# Design review of a minibinder against an AbiEii/AbiGii family protein

The target was a nucleotidyl transferase of the AbiEii/AbiGii toxin family.

Target sequence: MPDWVRLFRIACAFIHQANAEQPLIDYWTFGGGTAMMLQIDHRESHDIDIFLPDPQLLAFLDPQKRDFKLEVGPTDYEGDGTRFLKLAFEGIGQIDFIVGSSMTTRPTIERIIEGEAVELETIPEIIVKKIYHRGSSIRPRDIFDIAAAAEKHADTIIEALRSYRGEVEGTLAALDKLNPDFVNGAIADLAIKTPYKSIAGTAIERTKTILRAV

Starting binder sequence: MRFRFDRLTDEEFEELAEELAEAAEDEGDYDALERFVAYLEDARGSLFDYFREKHPDQFRKVYYGDDDDQ

Structure prediction before any mutation:
Amino acid sequence: MPDWVRLFRIACAFIHQANAEQPLIDYWTFGGGTAMMLQIDHRESHDIDIFLPDPQLLAFLDPQKRDFKLEVGPTDYEGDGTRFLKLAFEGIGQIDFIVGSSMTTRPTIERIIEGEAVELETIPEIIVKKIYHRGSSIRPRDIFDIAAAAEKHADTIIEALRSYRGEVEGTLAALDKLNPDFVNGAIADLAIKTPYKSIAGTAIERTKTILRAV
Amino acid sequence: MRFRFDRLTDEEFEELAEELAEAAEDEGDYDALERFVAYLEDARGSLFDYFREKHPDQFRKVYYGDDDDQ
């Protein structure tokens, strides 16, 4: 069983149990690198990112405030009470519950994943969220993800980013500051799938190209 | 990568950070430090912040490519 499947089932168990008395969490989306991996199969990704529309929902998912019956319990916890709740599972990965609104015109597609009906974030939505939330502190993994997404989704990503040109400019500035040897070394450490290995060495320039076209 | 970072305690990571920063400065070879910093950013965010604070010159050299005279 892949680690993302274990973590996804645990995340769904959190949500189901939080809803046991009342269906308080009636909308959430599956985003981030693992949601991207399930659509384009570009690299291994195991962490689970769940987006919630309301900061008040985080308290209902907090294992320090409520008891949960889980296959495996978290080994560490970090949260700020308003924007995120991060749960670490030693030897497996992380589940992040993140407060965030949809940012594109078609933010999700409905899928059945491990028996759950899920709003799976689209590639443009995932990329726009990366640029909006983390563009000025873009990481090597994000650079590779954007370059990989651009192979088949460039036009829709460019269109969606036109509402966020300030954040795109900030991301381009960040890319110009990063040490290319550092970035390329970090990307080489990712578990990249065979069809995407040829773009790993050019991910910085590919990402700059798509962002400049915005 | 020459080092496996999986199973280290926070204290062991701090000691390794000191050793790698010193070796990079003494030998002028930043490859191992680059891989370590990348791992910290990806997997150990609090230790990444610790390294940036504790070794700012080596961090800027690795992460941004800045020379020490900046």

All structures and outcomes were computed predictions, and none was confirmed by experiment.

## Round 1: D67S

The D67S change was predicted to be neutral for binding. Neither aspartate nor serine at this position in the binder's C-terminal loop made lasting contact with the target. The starting design remained the parent sequence.

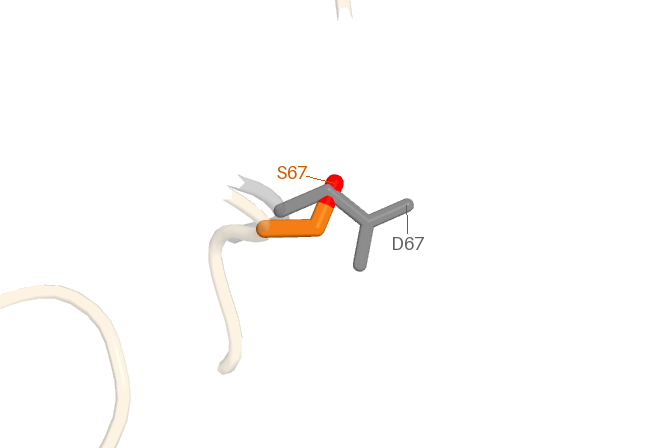
D67S, with the old side chain gray and the new one orange; target residues, blue in other close-ups, are too distant to appear. In every panel, a dashed line is a polar contact in that particular model; a bond that most other predictions lack is treated as absent in the text.

## Round 2: R35I+V37W+A38G

The modelled grip of the R35I+V37W+A38G variant loosened greatly. In helix 2 of the parent, R35 formed a salt bridge with target D189, V37 lay against target F182, and A38 touched target F182 and A186. The variant could not be placed reliably and was dropped. A lost charge pair, an oversized tryptophan or a helix-weakening glycine could each have contributed.

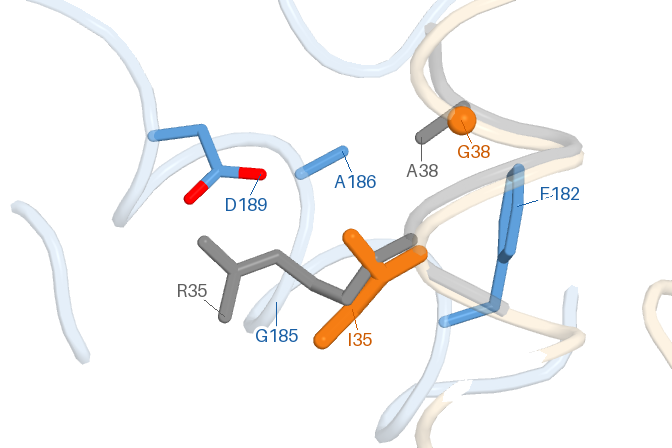
R35I and A38G laid onto the parent's pose, with target F182, G185, A186 and D189.

## Round 3: E41N+V62A+Y63D

With E41N+V62A+Y63D, the predicted interaction was severely undermined. Binder E41 in helix 2 had rested against target R139. In helix 4, binder V62 and Y63 had touched target F182 and made backbone hydrogen bonds with target N179, and Y63 also met target L178.

No dependable binding arrangement emerged, so the parent stayed. Placing a carboxylate against a hydrophobic patch was a plausible cause, although it was not tested alone.

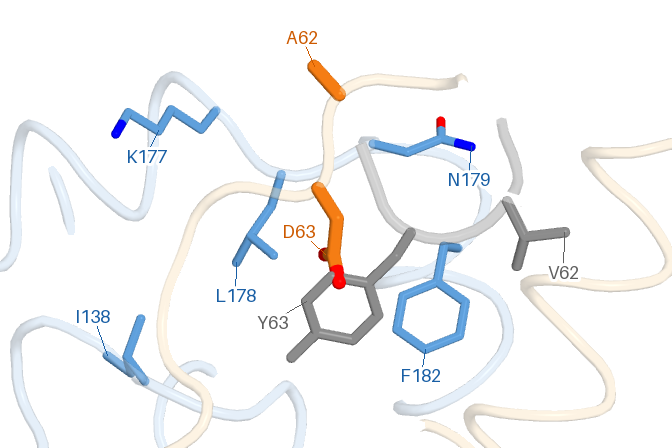
Y63D and V62A laid onto the parent's pose, with target I138, K177, L178, N179 and F182.

## Round 4: Y64V

The Y64V change hurt predicted binding badly. Binder Y64, in helix 4, had lain against target K177 and L178, and with valine the binder's placement became uncertain. The short, branched side chain probably could not cover the surface that the ring had reached. Y64 was kept.

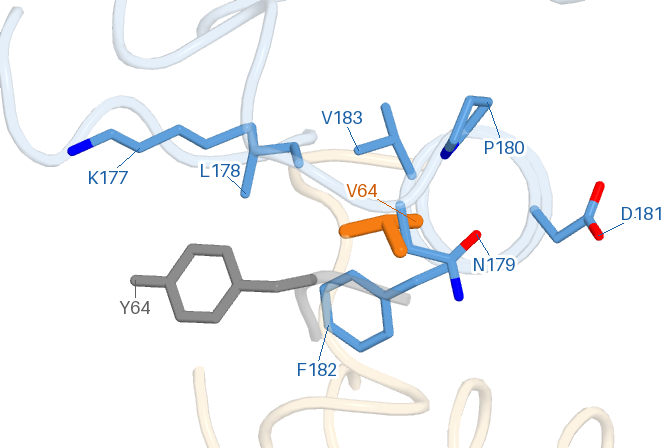
Y64V laid onto the parent's pose, beside the target stretch from K177 to V183.

## Round 5: E34Y

The computed grip of the E34Y variant tightened. Glutamate at this helix 2 position had touched only target F182, whereas tyrosine lay against both target D181 and F182. Binder D42 also gained a salt bridge with target R139.

The ring likely covered the target's phenylalanine better while removing a negative charge near its aspartate. E34Y entered the parent sequence.

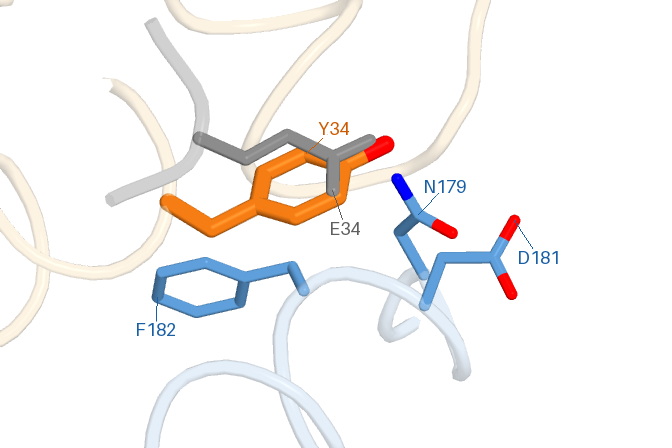
E34Y with target N179, D181 and F182.

## Round 6: E41T+V62I+G65N

Due to E41T+V62I+G65N, the modelled interaction was undermined. Binder T41 only grazed target R139, giving up the glutamate's salt bridge and backbone hydrogen bond. Binder I62 kept the valine's contacts, and N65, in the terminal loop, added hydrogen bonds to the backbone of target K177 and L178.

The binder also shifted, separating its Y34 from target D181 and breaking the bridge between its D42 and target R139. These losses apparently outweighed the new bonds, and the variant was set aside.

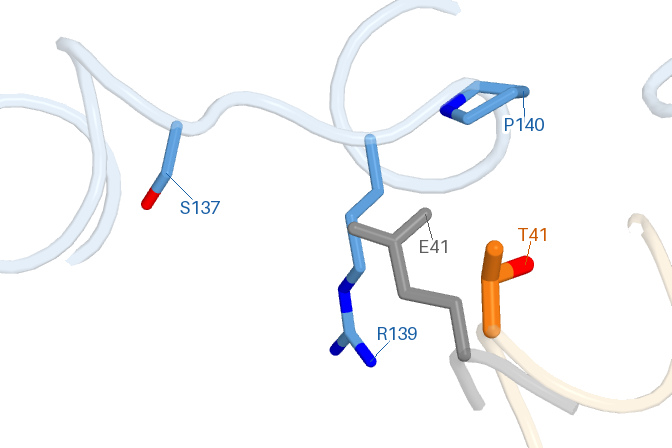
E41T with target S137, R139 and P140.

## Round 7: A43Y

The A43Y change helped predicted binding. Alanine at this helix 2 position had scarcely reached target Q94. Tyrosine nestled against target D47 and Q94 and formed hydrogen bonds with target D47 and R141.

A long ring tipped with a hydroxyl seemed well suited to this polar patch, even though the binder moved and its V62 lost contact with target F182. A43Y was carried forward alongside E34Y.

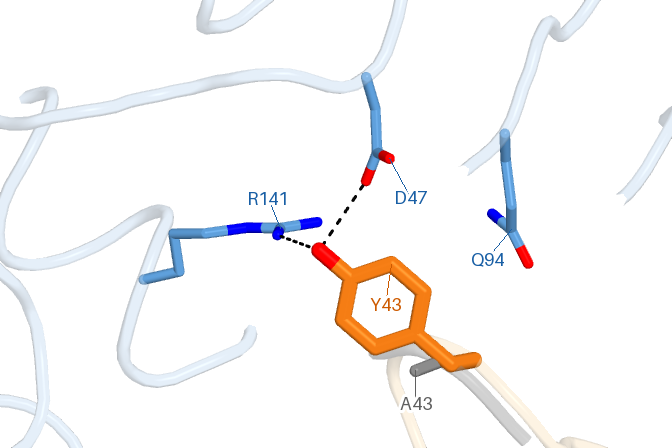
A43Y with target D47, Q94 and R141.

## Round 8: R35L

The predicted grip of the R35L variant neither tightened nor loosened appreciably. Leucine stayed against target D189 but could not reproduce the arginine's salt bridge, suggesting that this charge pair added little net benefit. The parent retained R35.

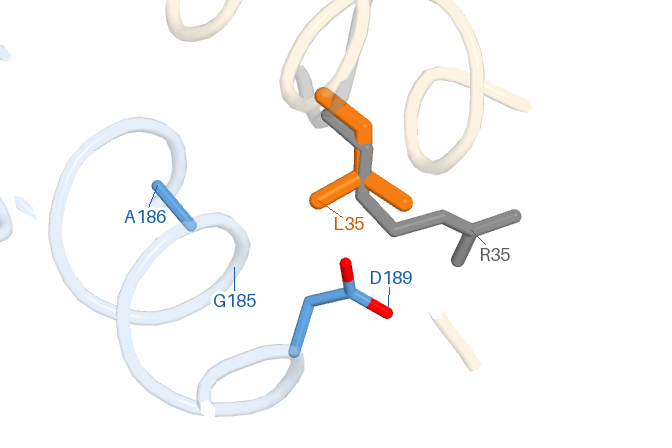
R35L with target G185, A186 and D189.

## Round 9: Y34L+F36I+E41Q

With Y34L+F36I+E41Q, the computed interaction was undermined. Binder L34 touched target F182 but no longer D181. Binder Q41 stayed against target R139, with a backbone hydrogen bond in place of the salt bridge. Position 36, also in helix 2, made no persistent target contact in either form.

Reduced coverage at position 34 was one possible cause, but the substitutions were not separated. The variant was not kept.

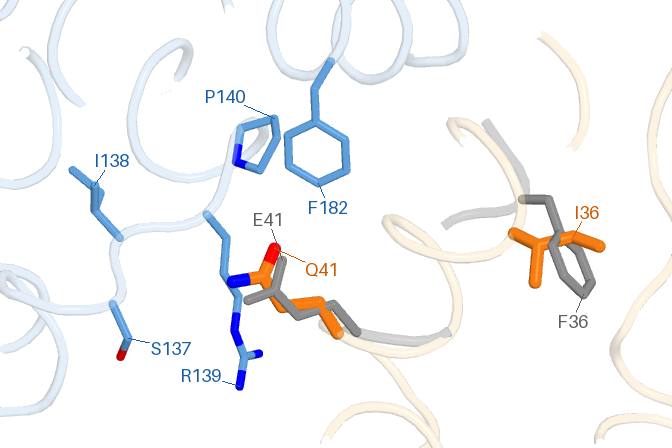
E41Q and F36I with target S137, I138, R139, P140 and F182.

## Round 10: R4L+R35F+E41L

The R4L+R35F+E41L change hurt modelled binding severely. In the binder's N-terminal loop, L4 lost a faint contact with target G91. Binder F35 and L41 still touched target D189 and R139, respectively, but neither could form a salt bridge, and binder Y43 no longer rested against target D47.

New hydrogen bonds from binder R2, Y34 and the L41 backbone did not compensate, nor did a contact between binder F3 and target G91. Facing both target charges with hydrophobic groups may have been costly. The parent sequence stood.

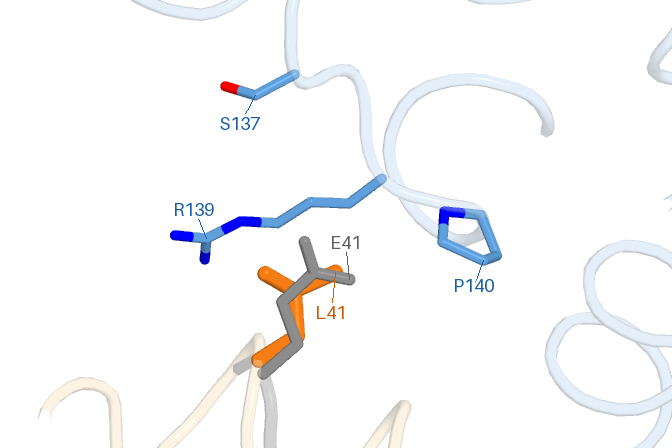
E41L with target S137, R139 and P140.

## Round 11: M1R+Y34L+Y63L

The expected grip of the M1R+Y34L+Y63L variant loosened sharply. Binder M1 had only brushed target D189, but Y34 and Y63 had both pressed against target F182. The variant had no trustworthy placement and was discarded. Removing both rings from that patch was the likeliest explanation, though no single substitution could be blamed.

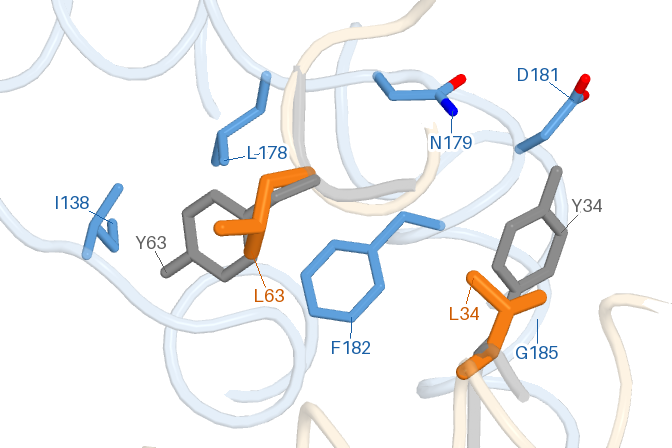
Y63L and Y34L with target I138, L178, N179, D181, F182 and G185.

## Round 12: Y63M

Due to Y63M, the predicted interaction was greatly undermined. Methionine preserved the backbone hydrogen bond with target N179 and the contact with target F182, but lost target L178. Binder V62 regained target F182, while binder E41 lost its salbridge-forming hold on target R139. These modest changes did not fully explain so large a drop. Y63 stayed.

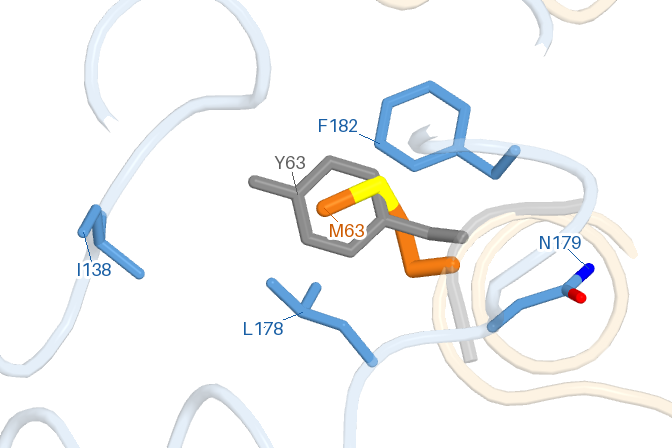
Y63M with target I138, L178, N179 and F182.

## Round 13: Y34N

The Y34N change hurt computed binding. Asparagine reached target F182 but not D181, and the binder shifted. Its V62 regained target F182, but its E41 and D42 lost their salt bridges with target R139, and its Y43 lost the hydrogen bond to target D47. The ring at position 34 therefore seemed to help seat the rest of helix 2, and it was retained.

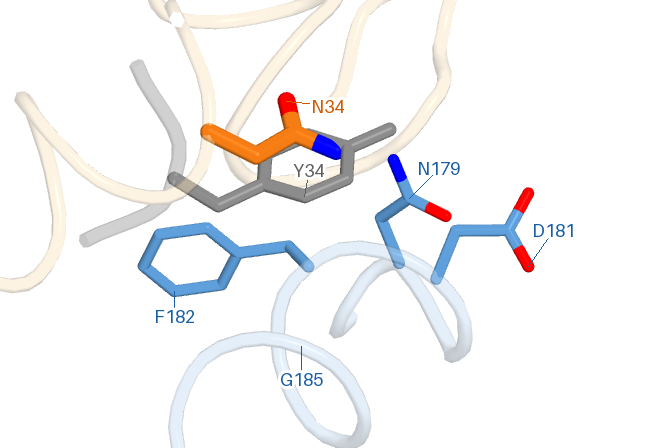
Y34N with target N179, D181, F182 and G185.

## Round 14: E11D

The modelled grip of the E11D variant was essentially unchanged. This helix 1 position engaged the target with neither residue, and the substitution conserved its charge. The parent kept E11.

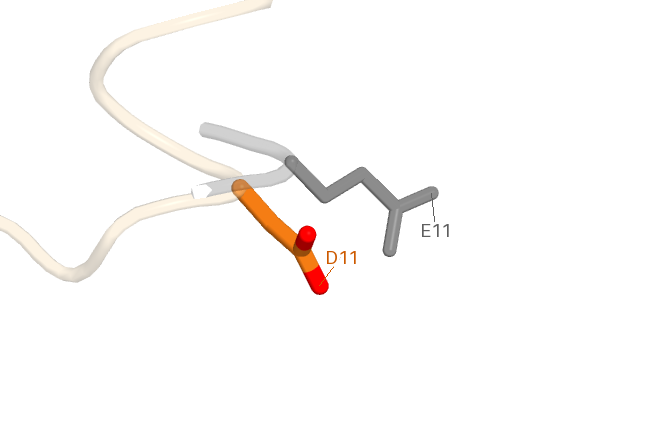
E11D, with no target residue near enough to be drawn.

## Round 15: Y64T

With Y64T, the predicted interaction was badly undermined, and the substitution was rejected. As with valine, replacing the ring that had originally met target K177 and L178 left no reliable bound arrangement. Threonine and valine differ in polarity, so their shared short reach or poor fit in a helix was the more likely problem.

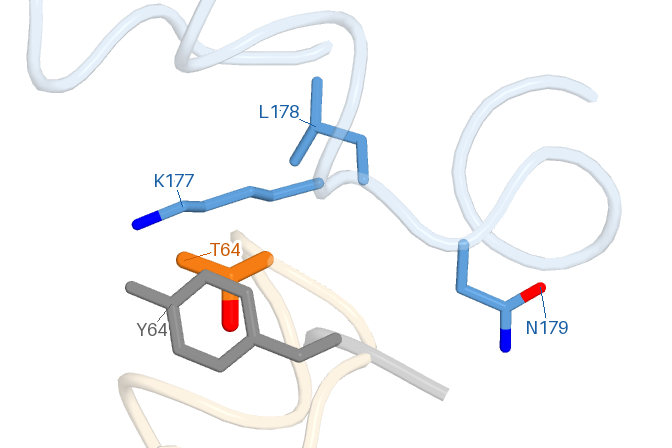
Y64T with target K177, L178 and N179.

## Round 16: F13L+R35L+E41Q

The F13L+R35L+E41Q change helped predicted binding. Binder L35 and Q41 remained against target D189 and R139, respectively, without the former salt bridges. Position 13, in helix 1, had no sustained target contact before or after.

The contacts did not explain the gain. R35L had been neutral alone, and E41Q had appeared in a losing combination, so the credit belonged to the set, perhaps through a change in the binder's internal packing. All three substitutions entered the parent sequence.

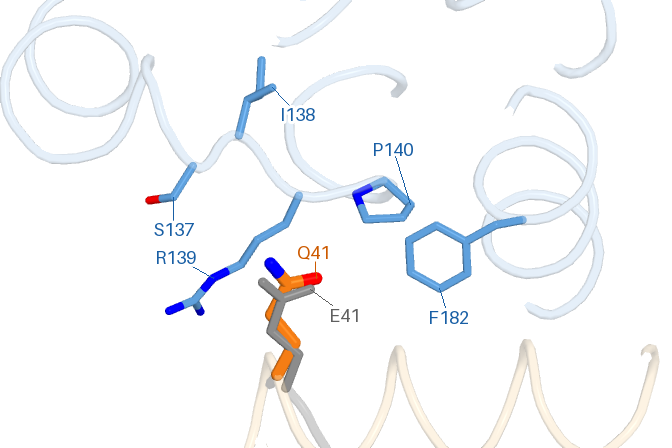
E41Q with target S137, I138, R139, P140 and F182.

## Round 17: Y63M

On the new parent, the computed grip of the Y63M variant neither tightened nor loosened appreciably. Methionine again kept target N179 and F182 and lost L178. This time, binder Y64 picked up target L178, and binder Y34 gained a hydrogen bond to target N179.

Those contacts may have offset a substitution that had been very costly in round 12, so its effect evidently depended on the surrounding sequence. The parent kept Y63.

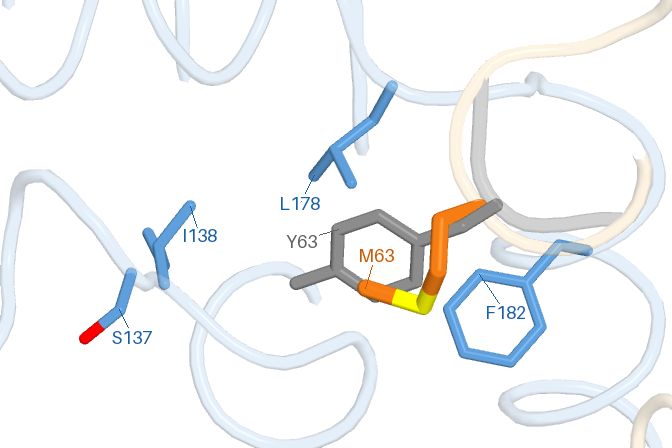
Y63M with target S137, I138, L178 and F182.

## The final design and what the predictions favored

The best design came from round 16. It carried F13L+E34Y+R35L+E41Q+A43Y, had a confidently modelled interface, and was predicted to bind far better than the start.

Final binder sequence: MRFRFDRLTDEELEELAEELAEAAEDEGDYDALYLFVAYLQDYRGSLFDYFREKHPDQFRKVYYGDDDDQ

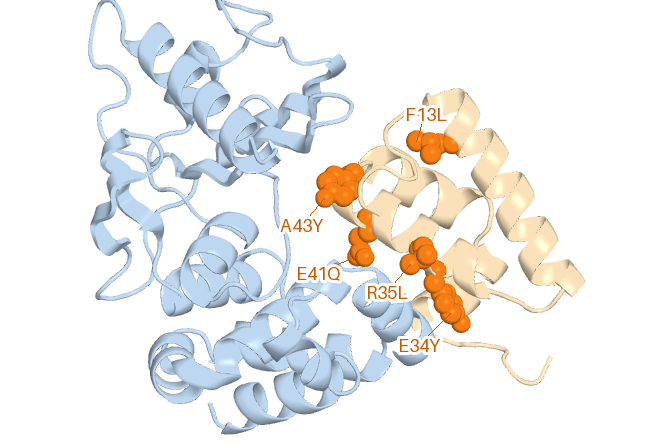
The final complex, with the target pale blue, the binder pale orange and the side chains that differ from the start as orange spheres.

The predictions favored a binder that surrounded target F182 with aromatic and small hydrophobic side chains, here Y34, V37, A38 and Y63. Beside them, the backbone of binder residues 61 to 63 formed hydrogen bonds with target N179, and binder Y64 lay against target K177. Tyrosine outperformed glutamate and asparagine at position 34 and was the safer choice at 63, where methionine was tolerated in only one of two backgrounds.

On the target's more polar patch, the favored design placed Y43 against target D47, Q94 and R141, with the acidic binder D42, which was never varied, bridging target R139 and R141. Glutamate or glutamine suited binder position 41, and arginine or leucine suited 35, so neither position required a salt bridge. Binder R4 and R7 also paired with target D189 and E90 in the final model, although their value was not isolated.

The predictions argued against short, branched residues at binder position 64 and against losing the ring at 34. Less certainly, because these came only in combinations, they disfavored short or hydrophobic residues at 41, aspartate or leucine at 63, and tryptophan at 37 with glycine at 38.